Side-chain swaps in an antibody Fv against ClpS

The target was the bacterial ATP-dependent Clp protease adapter protein ClpS: MGASTSTIQKTRVKVKEPKRYKVIMHNDDFTSMEFVIFVLMNIFNKNEMEANDLMMKVHKGGSAIVGTYSYDIAKSKMEKTTALARQEGFPFKVTIEVV

The starting antibody Fv was: VH: QVQLQQSGPRLVRPSQTLSLTCAISGDSITNTNSAWSWIRQSPSRGLEWLGRTLYKDQWYNYYAVSVKSRITVNPDTSRNQFTLQLNSVTPEDTALYYCARRLRRGSDEGSGDYWGQGTLVTVSS VL: QSALTQPASVSGSPGQSITISCTGTSSNIGEYDYVSWYQQHPDKAPKVLLYDVSKRPSGVSSRFSGSKSGNTASLTISGLQAEDQADYHCSSRGVTEDLVFGGGTKLTVL

Folding the sequences together gives this model.
Amino acid sequence: MGASTSTIQKTRVKVKEPKRYKVIMHNDDFTSMEFVIFVLMNIFNKNEMEANDLMMKVHKGGSAIVGTYSYDIAKSKMEKTTALARQEGFPFKVTIEVV
Amino acid sequence: QVQLQQSGPRLVRPSQTLSLTCAISGDSITNTNSAWSWIRQSPSRGLEWLGRTLYKDQWYNYYAVSVKSRITVNPDTSRNQFTLQLNSVTPEDTALYYCARRLRRGSDEGSGDYWGQGTLVTVSS
Amino acid sequence: QSALTQPASVSGSPGQSITISCTGTSSNIGEYDYVSWYQQHPDKAPKVLLYDVSKRPSGVSSRFSGSKSGNTASLTISGLQAEDQADYHCSSRGVTEDLVFGGGTKLTVL
Repeated sequence: MGASTSTIQKTRVKVKEPKRYKVIMHNDDFTSMEFVIFVLMNIFNKNEMEANDLMMKVHKGGSAIVGTYSYDIAKSKMEKTTALARQEGFPFKVTIEVV
Repeated sequence: QVQLQQSGPRLVRPSQTLSLTCAISGDSITNTNSAWSWIRQSPSRGLEWLGRTLYKDQWYNYYAVSVKSRITVNPDTSRNQFTLQLNSVTPEDTALYYCARRLRRGSDEGSGDYWGQGTLVTVSS
Repeated sequence: QSALTQPASVSGSPGQSITISCTGTSSNIGEYDYVSWYQQHPDKAPKVLLYDVSKRPSGVSSRFSGSKSGNTASLTISGLQAEDQADYHCSSRGVTEDLVFGGGTKLTVL
């Protein structure tokens, strides 16, 4: 609750909930499924069954949302994934979007 | 019609670099639906995939773990060809070497893969 | 040693149907549909017969068909002909980018 006095009028700044960002993996047909599973487990903290299911969604559905995070976390995971993909020789594309 | 024509020396001494070229006609090496691969065949190990290069927004290379430390696959856009370099060869690298075009997963093109004619490379003193 | 297991040889008479098996794991065959089959005549490069388990490229005879059950893919050749005598290889691109091959099967037409 903002406070005000009879001599000073303050505009209360609303505290907004931080925006949430979804991380989206995109199929390219050349990135190995093993790599996608590895990233899902080790960067996105999925268990093996969840990772396989998400990998298949990316593969068959063209793309999939793999997690929702604050901006800084989503960006960090996207950047880590992209860097690792390029290091391994994969054209894998990962994007983030506000929810 | 896609055709792959191989060239390169057939005898290489141990510790040297094996170098082969694959020239492409009927397709472009920058075709984003294609990966350009090297595969070898020996009596003891059969068919063995070695690696590939492919073009999207840039060139991407991927190599089999067994040769990863010694292999390079280089595209040459101006000549529409790609090369294999395998360093530090031993007699175990003696094989019939093929280049091949592999289409992306889920392609609806009915032509399938195309293979070069093969080059038998012997690694011997 | 091959990641995919094929019988070393099979034989058949003209007009018969034969089946060549290719057995792998859930990670390379069972959960994925990226099995290919190649025919290789002596001194020739492999030629693709089937891809994605059962899809036939243009120009390949309908006598060649493919299927998969569990971790085993199968190539069936119906109406066997003398020119079918060749080596047959399966391959899969399961969870890895590596294209893995079977050891090959020599088909003899008697």

The site centred on a target loop, D28 to S32, that presented F30. On one side lay target R86 and the G89, F90, P91 loop, and on the other a helical surface bearing M33, E34, I37, M55, M56 and H59. At the start, the heavy chain covered the loops and the light chain met the helices.

All structures and binding changes here are a computational model's predictions, not experimental observations. Numbering is sequential along each chain and follows no antibody scheme. Each variant was built from and compared with the working design, meaning the best so far.

The first variant combined heavy-chain R to T at position 104 with light-chain V to I at position 95. Predicted binding was about the same, and the start remained the working design. Heavy-chain R104 had formed a salt bridge with target D29, while light-chain V95 lay against target M33 and E34. Without a reliable model of the complex, it was unclear whether both swaps were harmless or one offset the other.

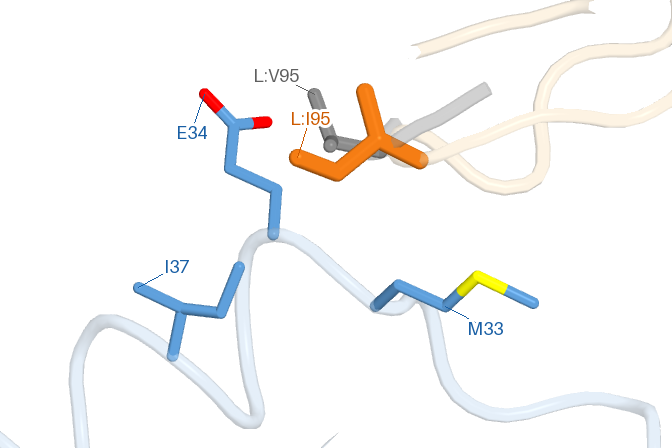
Light-chain V to I at position 95 beside target M33, E34 and I37, with the old side chain gray, the new one orange and the target blue. Dashes in these pictures mark polar contacts in a single prediction; a bond that most other predictions lack is treated as absent in the text.

Heavy-chain R to A at position 52, paired with light-chain V to W at position 95, came out behind in the prediction. Alanine could not keep the arginine's hydrogen bond to the target G89 backbone, and tryptophan may have been too bulky beside target M33. The variant could not be placed with confidence, so both explanations were inferences.

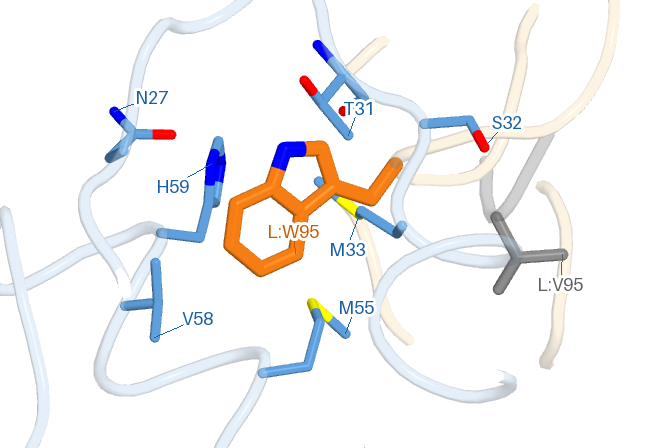
Light-chain V to W at position 95, overlaid on the earlier pose near target T31, S32, M33, M55 and H59.

With heavy-chain L to W at position 54 and light-chain Y to F at position 34, predicted binding was weaker. The leucine had rested on target F30, and the tyrosine had hydrogen-bonded to target H59. Crowding at the first site or loss of the hydroxyl at the second could have been responsible, but no dependable structure emerged.

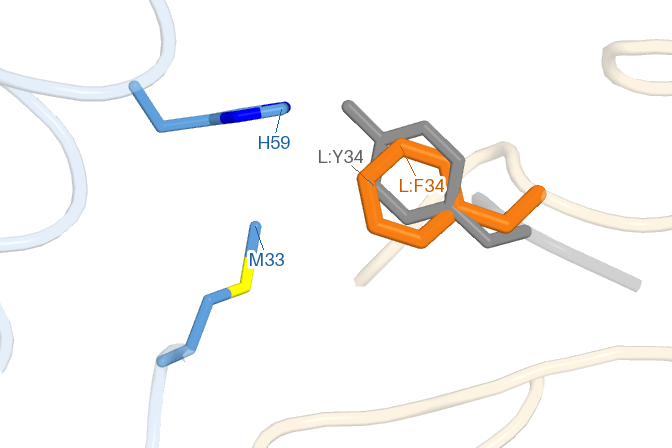
Light-chain Y to F at position 34, with target M33 and H59.

Light-chain V to F at position 95, made alone, was predicted to bind much more tightly and became the working design. This CDR-L3 residue kept its main-chain hydrogen bonds and packing with target M33 and E34, and now reached target I37 too. The ring probably covered more of the helix's nonpolar surface than valine could, outweighing a lost contact between light-chain Y32 and target M56.

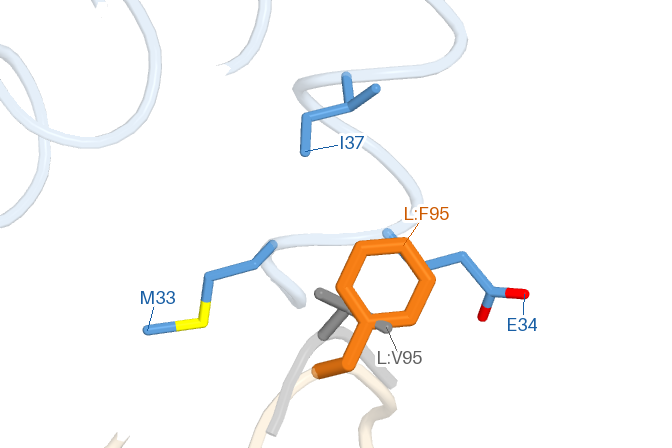
Light-chain V to F at position 95, with target M33, E34 and I37.

Next, light-chain E to L at position 31, in CDR-L1, was predicted to be harmful. Neither side chain held a steady contact with the target, so the contacts did not explain the loss.

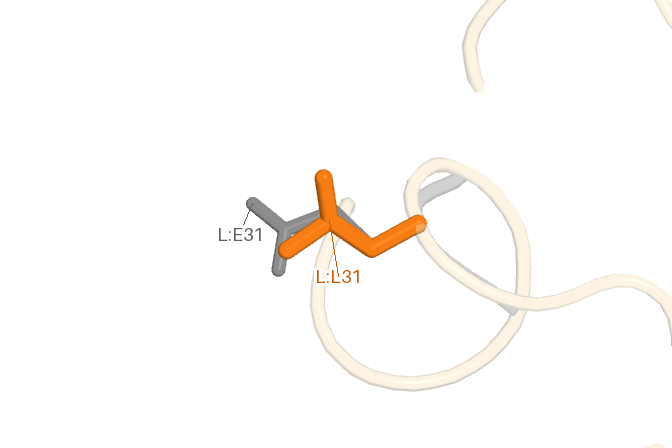
Light-chain E to L at position 31, with no target residue near enough to draw.

When light-chain F to Y at position 95 was combined with light-chain T to N at position 96, the modelled interface deteriorated sharply. The phenylalanine had lain against target M33, E34 and I37, while the threonine only grazed target S32 and E34. A hydroxyl may have been costly beside the nonpolar side chains, but the new pose was uncertain and the two effects could not be separated.

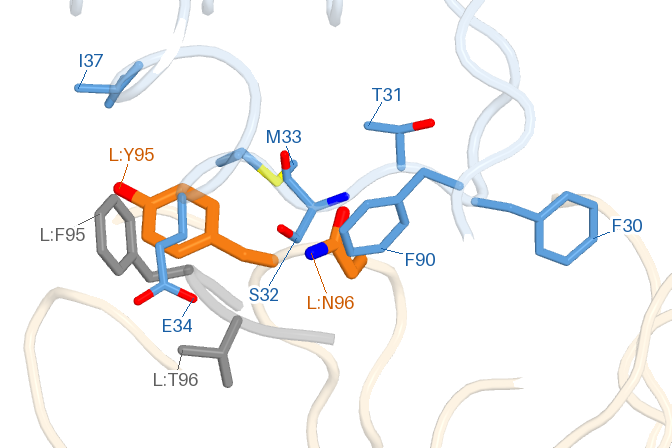
Light-chain F to Y at position 95 and T to N at position 96, overlaid on the earlier pose near target S32, M33, E34 and I37.

Light-chain Y to E at position 34 came out far behind in the prediction. The tyrosine had leaned on target H59 and hydrogen-bonded to it, whereas the glutamate found no lasting partner and the Fv sat differently on the target. In this background, the tyrosine apparently helped hold the light chain in place.

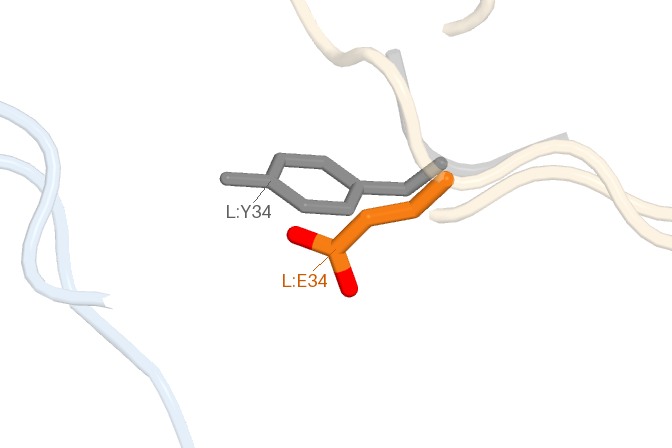
Light-chain Y to E at position 34, with the old binder overlaid on the new pose and no target residue near enough to draw.

Heavy-chain K to D at position 56, together with light-chain Y to E at position 34, was predicted to bind much more weakly. Besides removing the tyrosine, this replaced a long side chain lying along target F30 and P91 with a short acid. No trustworthy pose resulted, and since the light-chain swap had been very harmful alone, the aspartate's share was unknown.

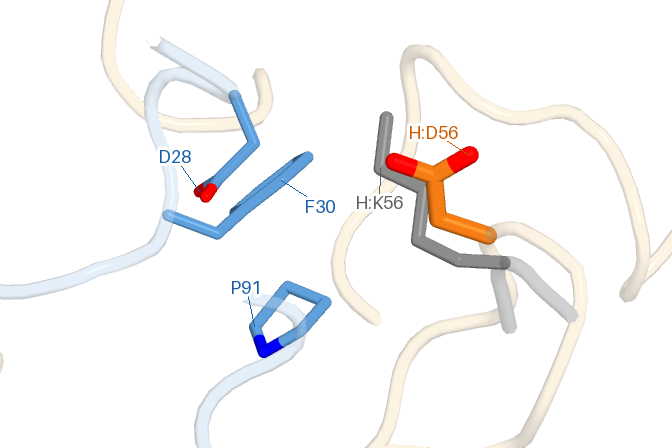
Heavy-chain K to D at position 56, overlaid on the earlier pose near target D28, F30 and P91.

For heavy-chain A to I at position 35 plus light-chain F to Y at position 95, predicted binding was weaker. Isoleucine still touched target F30, tyrosine kept the phenylalanine's contacts, and heavy-chain R105 even gained a hydrogen bond to the target T31 backbone. The contacts gave no clear cause, though extra bulk or a partly buried hydroxyl was plausible.

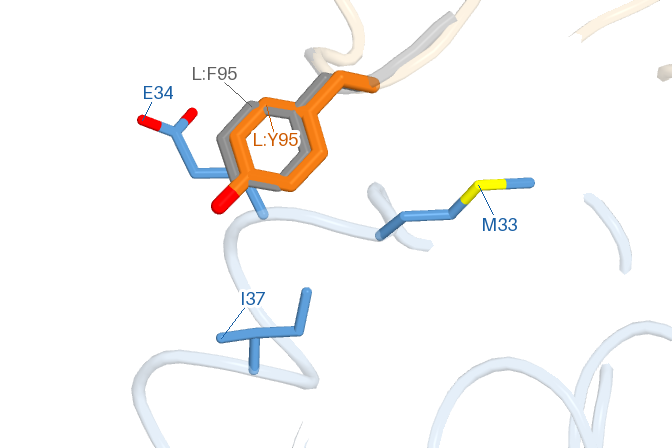
Light-chain F to Y at position 95, with target M33, E34 and I37.

Heavy-chain K to D at position 56, this time with light-chain E to T at position 97, came out behind in the prediction. The aspartate traded packing against target F30 and P91 for a salt bridge to target K93, and the threonine lost the glutamate's contact with target F90. Elsewhere, new hydrogen bonds appeared, but heavy-chain R104 lost its salt bridge to target D29. The gains apparently did not repay the losses.

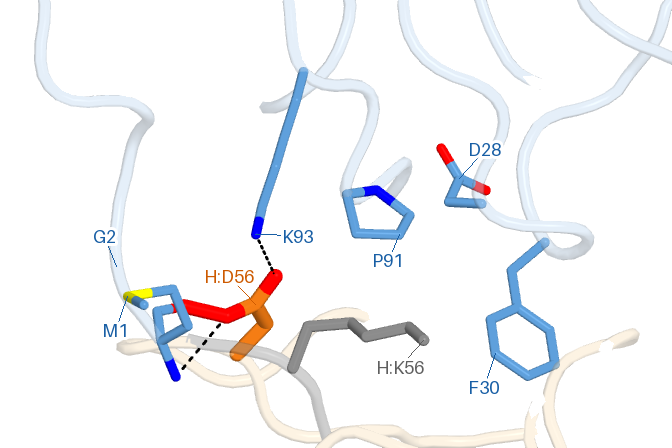
Heavy-chain K to D at position 56, with target residues including D28, F30, P91 and K93.

With light-chain E to L at position 31 and light-chain Y to E at position 34 together, the modelled interface improved, and both swaps entered the working design. Where the old glutamate had no steady partner, the leucine settled against target M33, M55 and M56, whose flexible, nonpolar side chains suited it. Light-chain Y32 took up contact with target H59, and light-chain R93 met target D29, although the new light-chain E34 sat near that same acid.

Each swap had been predicted to be harmful alone, so the benefit belonged to the pair. Perhaps removing the tyrosine let CDR-L1 shift, which paid off only when a leucine was there to meet the methionines.

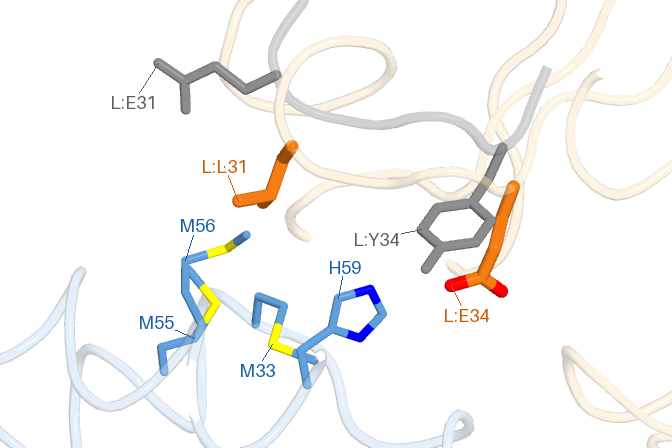
Light-chain E to L at position 31 and Y to E at position 34, with target M33, M55, M56 and H59.

Heavy-chain A to D at position 35, in CDR-H1, made predicted binding far weaker. The alanine's methyl group had sat against target F30. The variant had no reliable pose, but burying a charge beside that ring would probably have carried a steep desolvation cost.

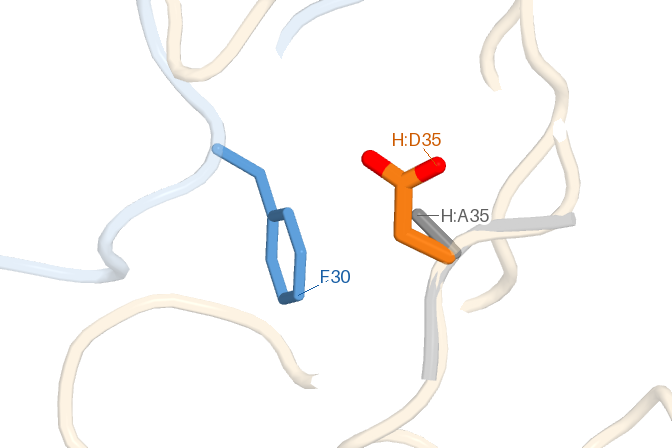
Heavy-chain A to D at position 35, overlaid on the earlier pose beside target F30.

Heavy-chain R to M at position 105 and light-chain F to Q at position 95 were jointly predicted to be very harmful. The arginine had formed a salt bridge with target D29 and a hydrogen bond to the target H59 backbone. In the altered pose, methionine merely brushed target R86, G89 and F90, and glutamine held none of the ring's contacts. Losing both attachments probably let the Fv move.

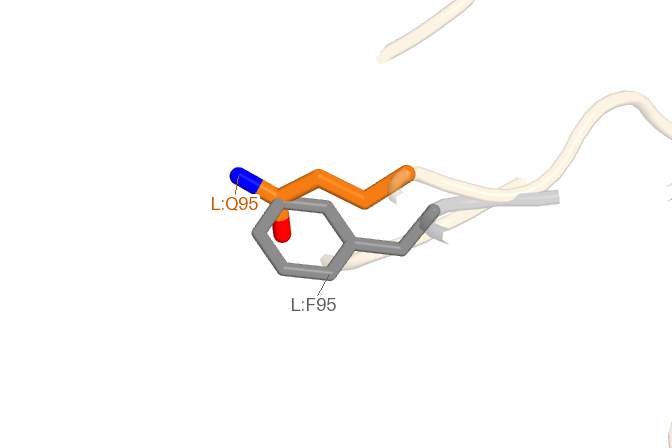
Light-chain F to Q at position 95, with the old binder overlaid on the new pose and no target residue near enough to draw.

Light-chain T to P at position 96, with light-chain D to M at position 98, fell far behind in the prediction. Methionine made fuller contact with target F30 than aspartate had, but proline gave up the threonine's hydrogen bond and packing with target E34. Light-chain R93 also lost its salt bridge to target D29. Proline may have distorted CDR-L3, though neither swap was tested alone.

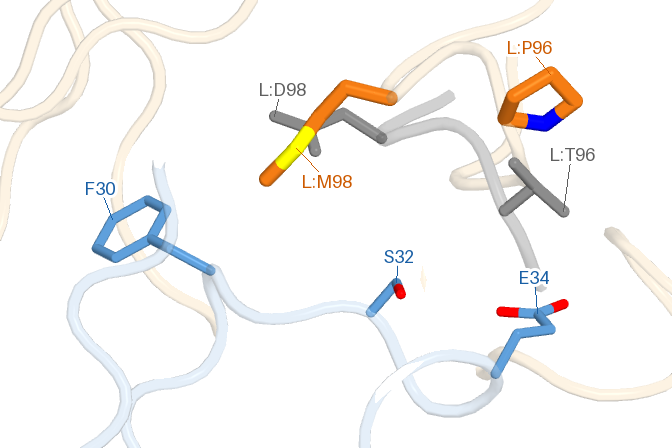
Light-chain T to P at position 96 and D to M at position 98, with target F30, S32 and E34.

A variant carrying light-chain R to L at position 93 and light-chain D to R at position 98 was predicted to bind far more weakly. Leucine could supply neither the salt bridge to target D29 nor a side-chain hydrogen bond to the target T31 backbone. The other swap reversed a charge at the edge of target F30. Either could have mattered, and the binding geometry remained unresolved.

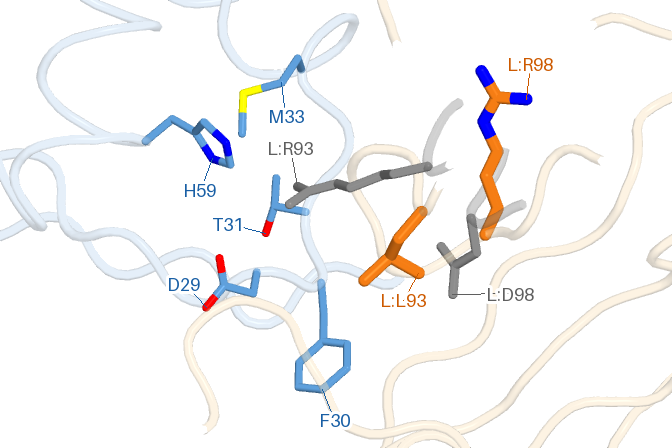
Light-chain R to L at position 93 and D to R at position 98, overlaid on the earlier pose near target D29, F30, T31, M33 and H59.

Heavy-chain S to A at position 34, with heavy-chain Y to F at position 60, came out ahead in the prediction and became the working design. Alanine, like serine, only skimmed target F30. Phenylalanine lost the tyrosine's hydrogen bond to target R86 but stayed against target R86, G89, F90 and P91, while heavy-chain L54 gained contact with target P91. Shedding hydroxyls may have made this surface easier to bury, though neither swap could be credited separately.

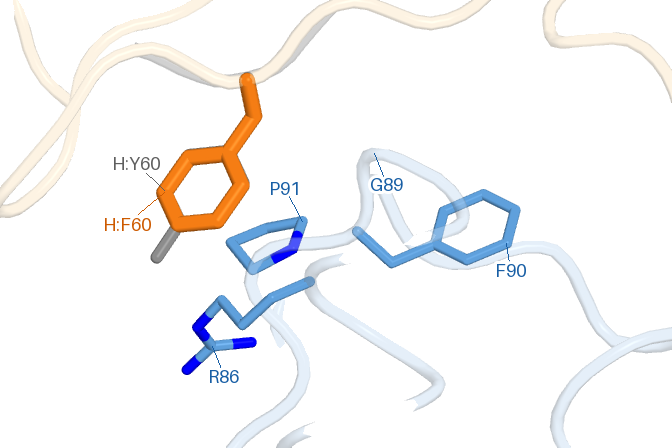
Heavy-chain Y to F at position 60, with target R86, G89, F90 and P91.

With heavy-chain F to L at position 60 and heavy-chain R to L at position 102, the modelled interface deteriorated greatly. The ring had spanned target R86 and G89 to P91, while the arginine scarcely reached target F30. Leucine may have covered that loop poorly, or the arginine may have supported CDR-H3, but the predicted structure was too uncertain to tell.

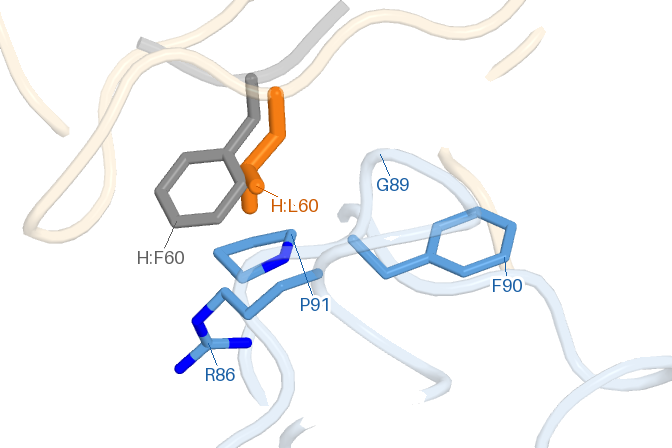
Heavy-chain F to L at position 60, overlaid on the earlier pose near target R86, G89, F90 and P91.

The best design overall carried the swaps to heavy-chain A34 and F60 and light-chain L31, E34 and F95. Its interface was modelled with confidence, and it was predicted to bind much more tightly than the start.

Its sequence was: VH: QVQLQQSGPRLVRPSQTLSLTCAISGDSITNTNAAWSWIRQSPSRGLEWLGRTLYKDQWFNYYAVSVKSRITVNPDTSRNQFTLQLNSVTPEDTALYYCARRLRRGSDEGSGDYWGQGTLVTVSS VL: QSALTQPASVSGSPGQSITISCTGTSSNIGLYDEVSWYQQHPDKAPKVLLYDVSKRPSGVSSRFSGSKSGNTASLTISGLQAEDQADYHCSSRGFTEDLVFGGGTKLTVL

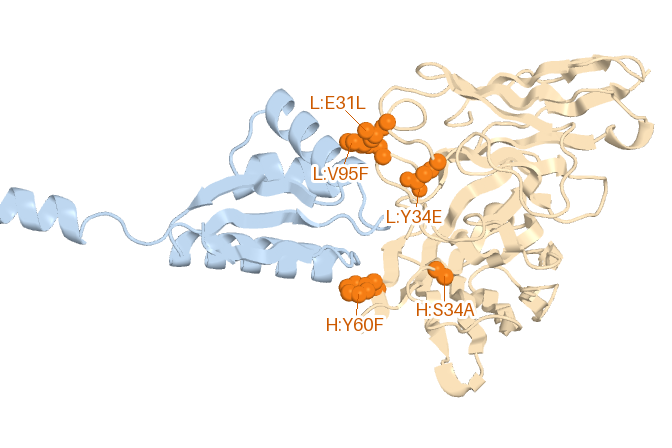
The whole final complex, with the target pale blue, the binder pale orange and side chains that differ from the start as orange spheres.

Against ClpS, the predictions favored nonpolar cover for two patches. On the helices, that meant phenylalanine at light-chain position 95 against target M33, E34 and I37, and leucine at light-chain position 31 among the target methionines, the latter only alongside light-chain E34. Over target F30 and G89 to P91, it meant a small nonpolar residue at heavy-chain position 35, an aromatic ring at heavy-chain position 60, and packing from heavy-chain L54, K56 and Y62.

Around those patches, the favored design kept polar partners: heavy-chain R104 and light-chain R93 for target D29, heavy-chain R52 for the target F30 and G89 backbone, light-chain T96 for target E34, and light-chain D33 for target K60. The predictions argued against an acid at heavy-chain position 35 and against either CDR-L1 swap of the retained pair alone. With less certainty, because those swaps came in pairs, they also disfavored aspartate at heavy-chain position 56, a polar group or tryptophan at light-chain position 95, proline at light-chain position 96, and removing heavy-chain R52, heavy-chain R105 or light-chain R93.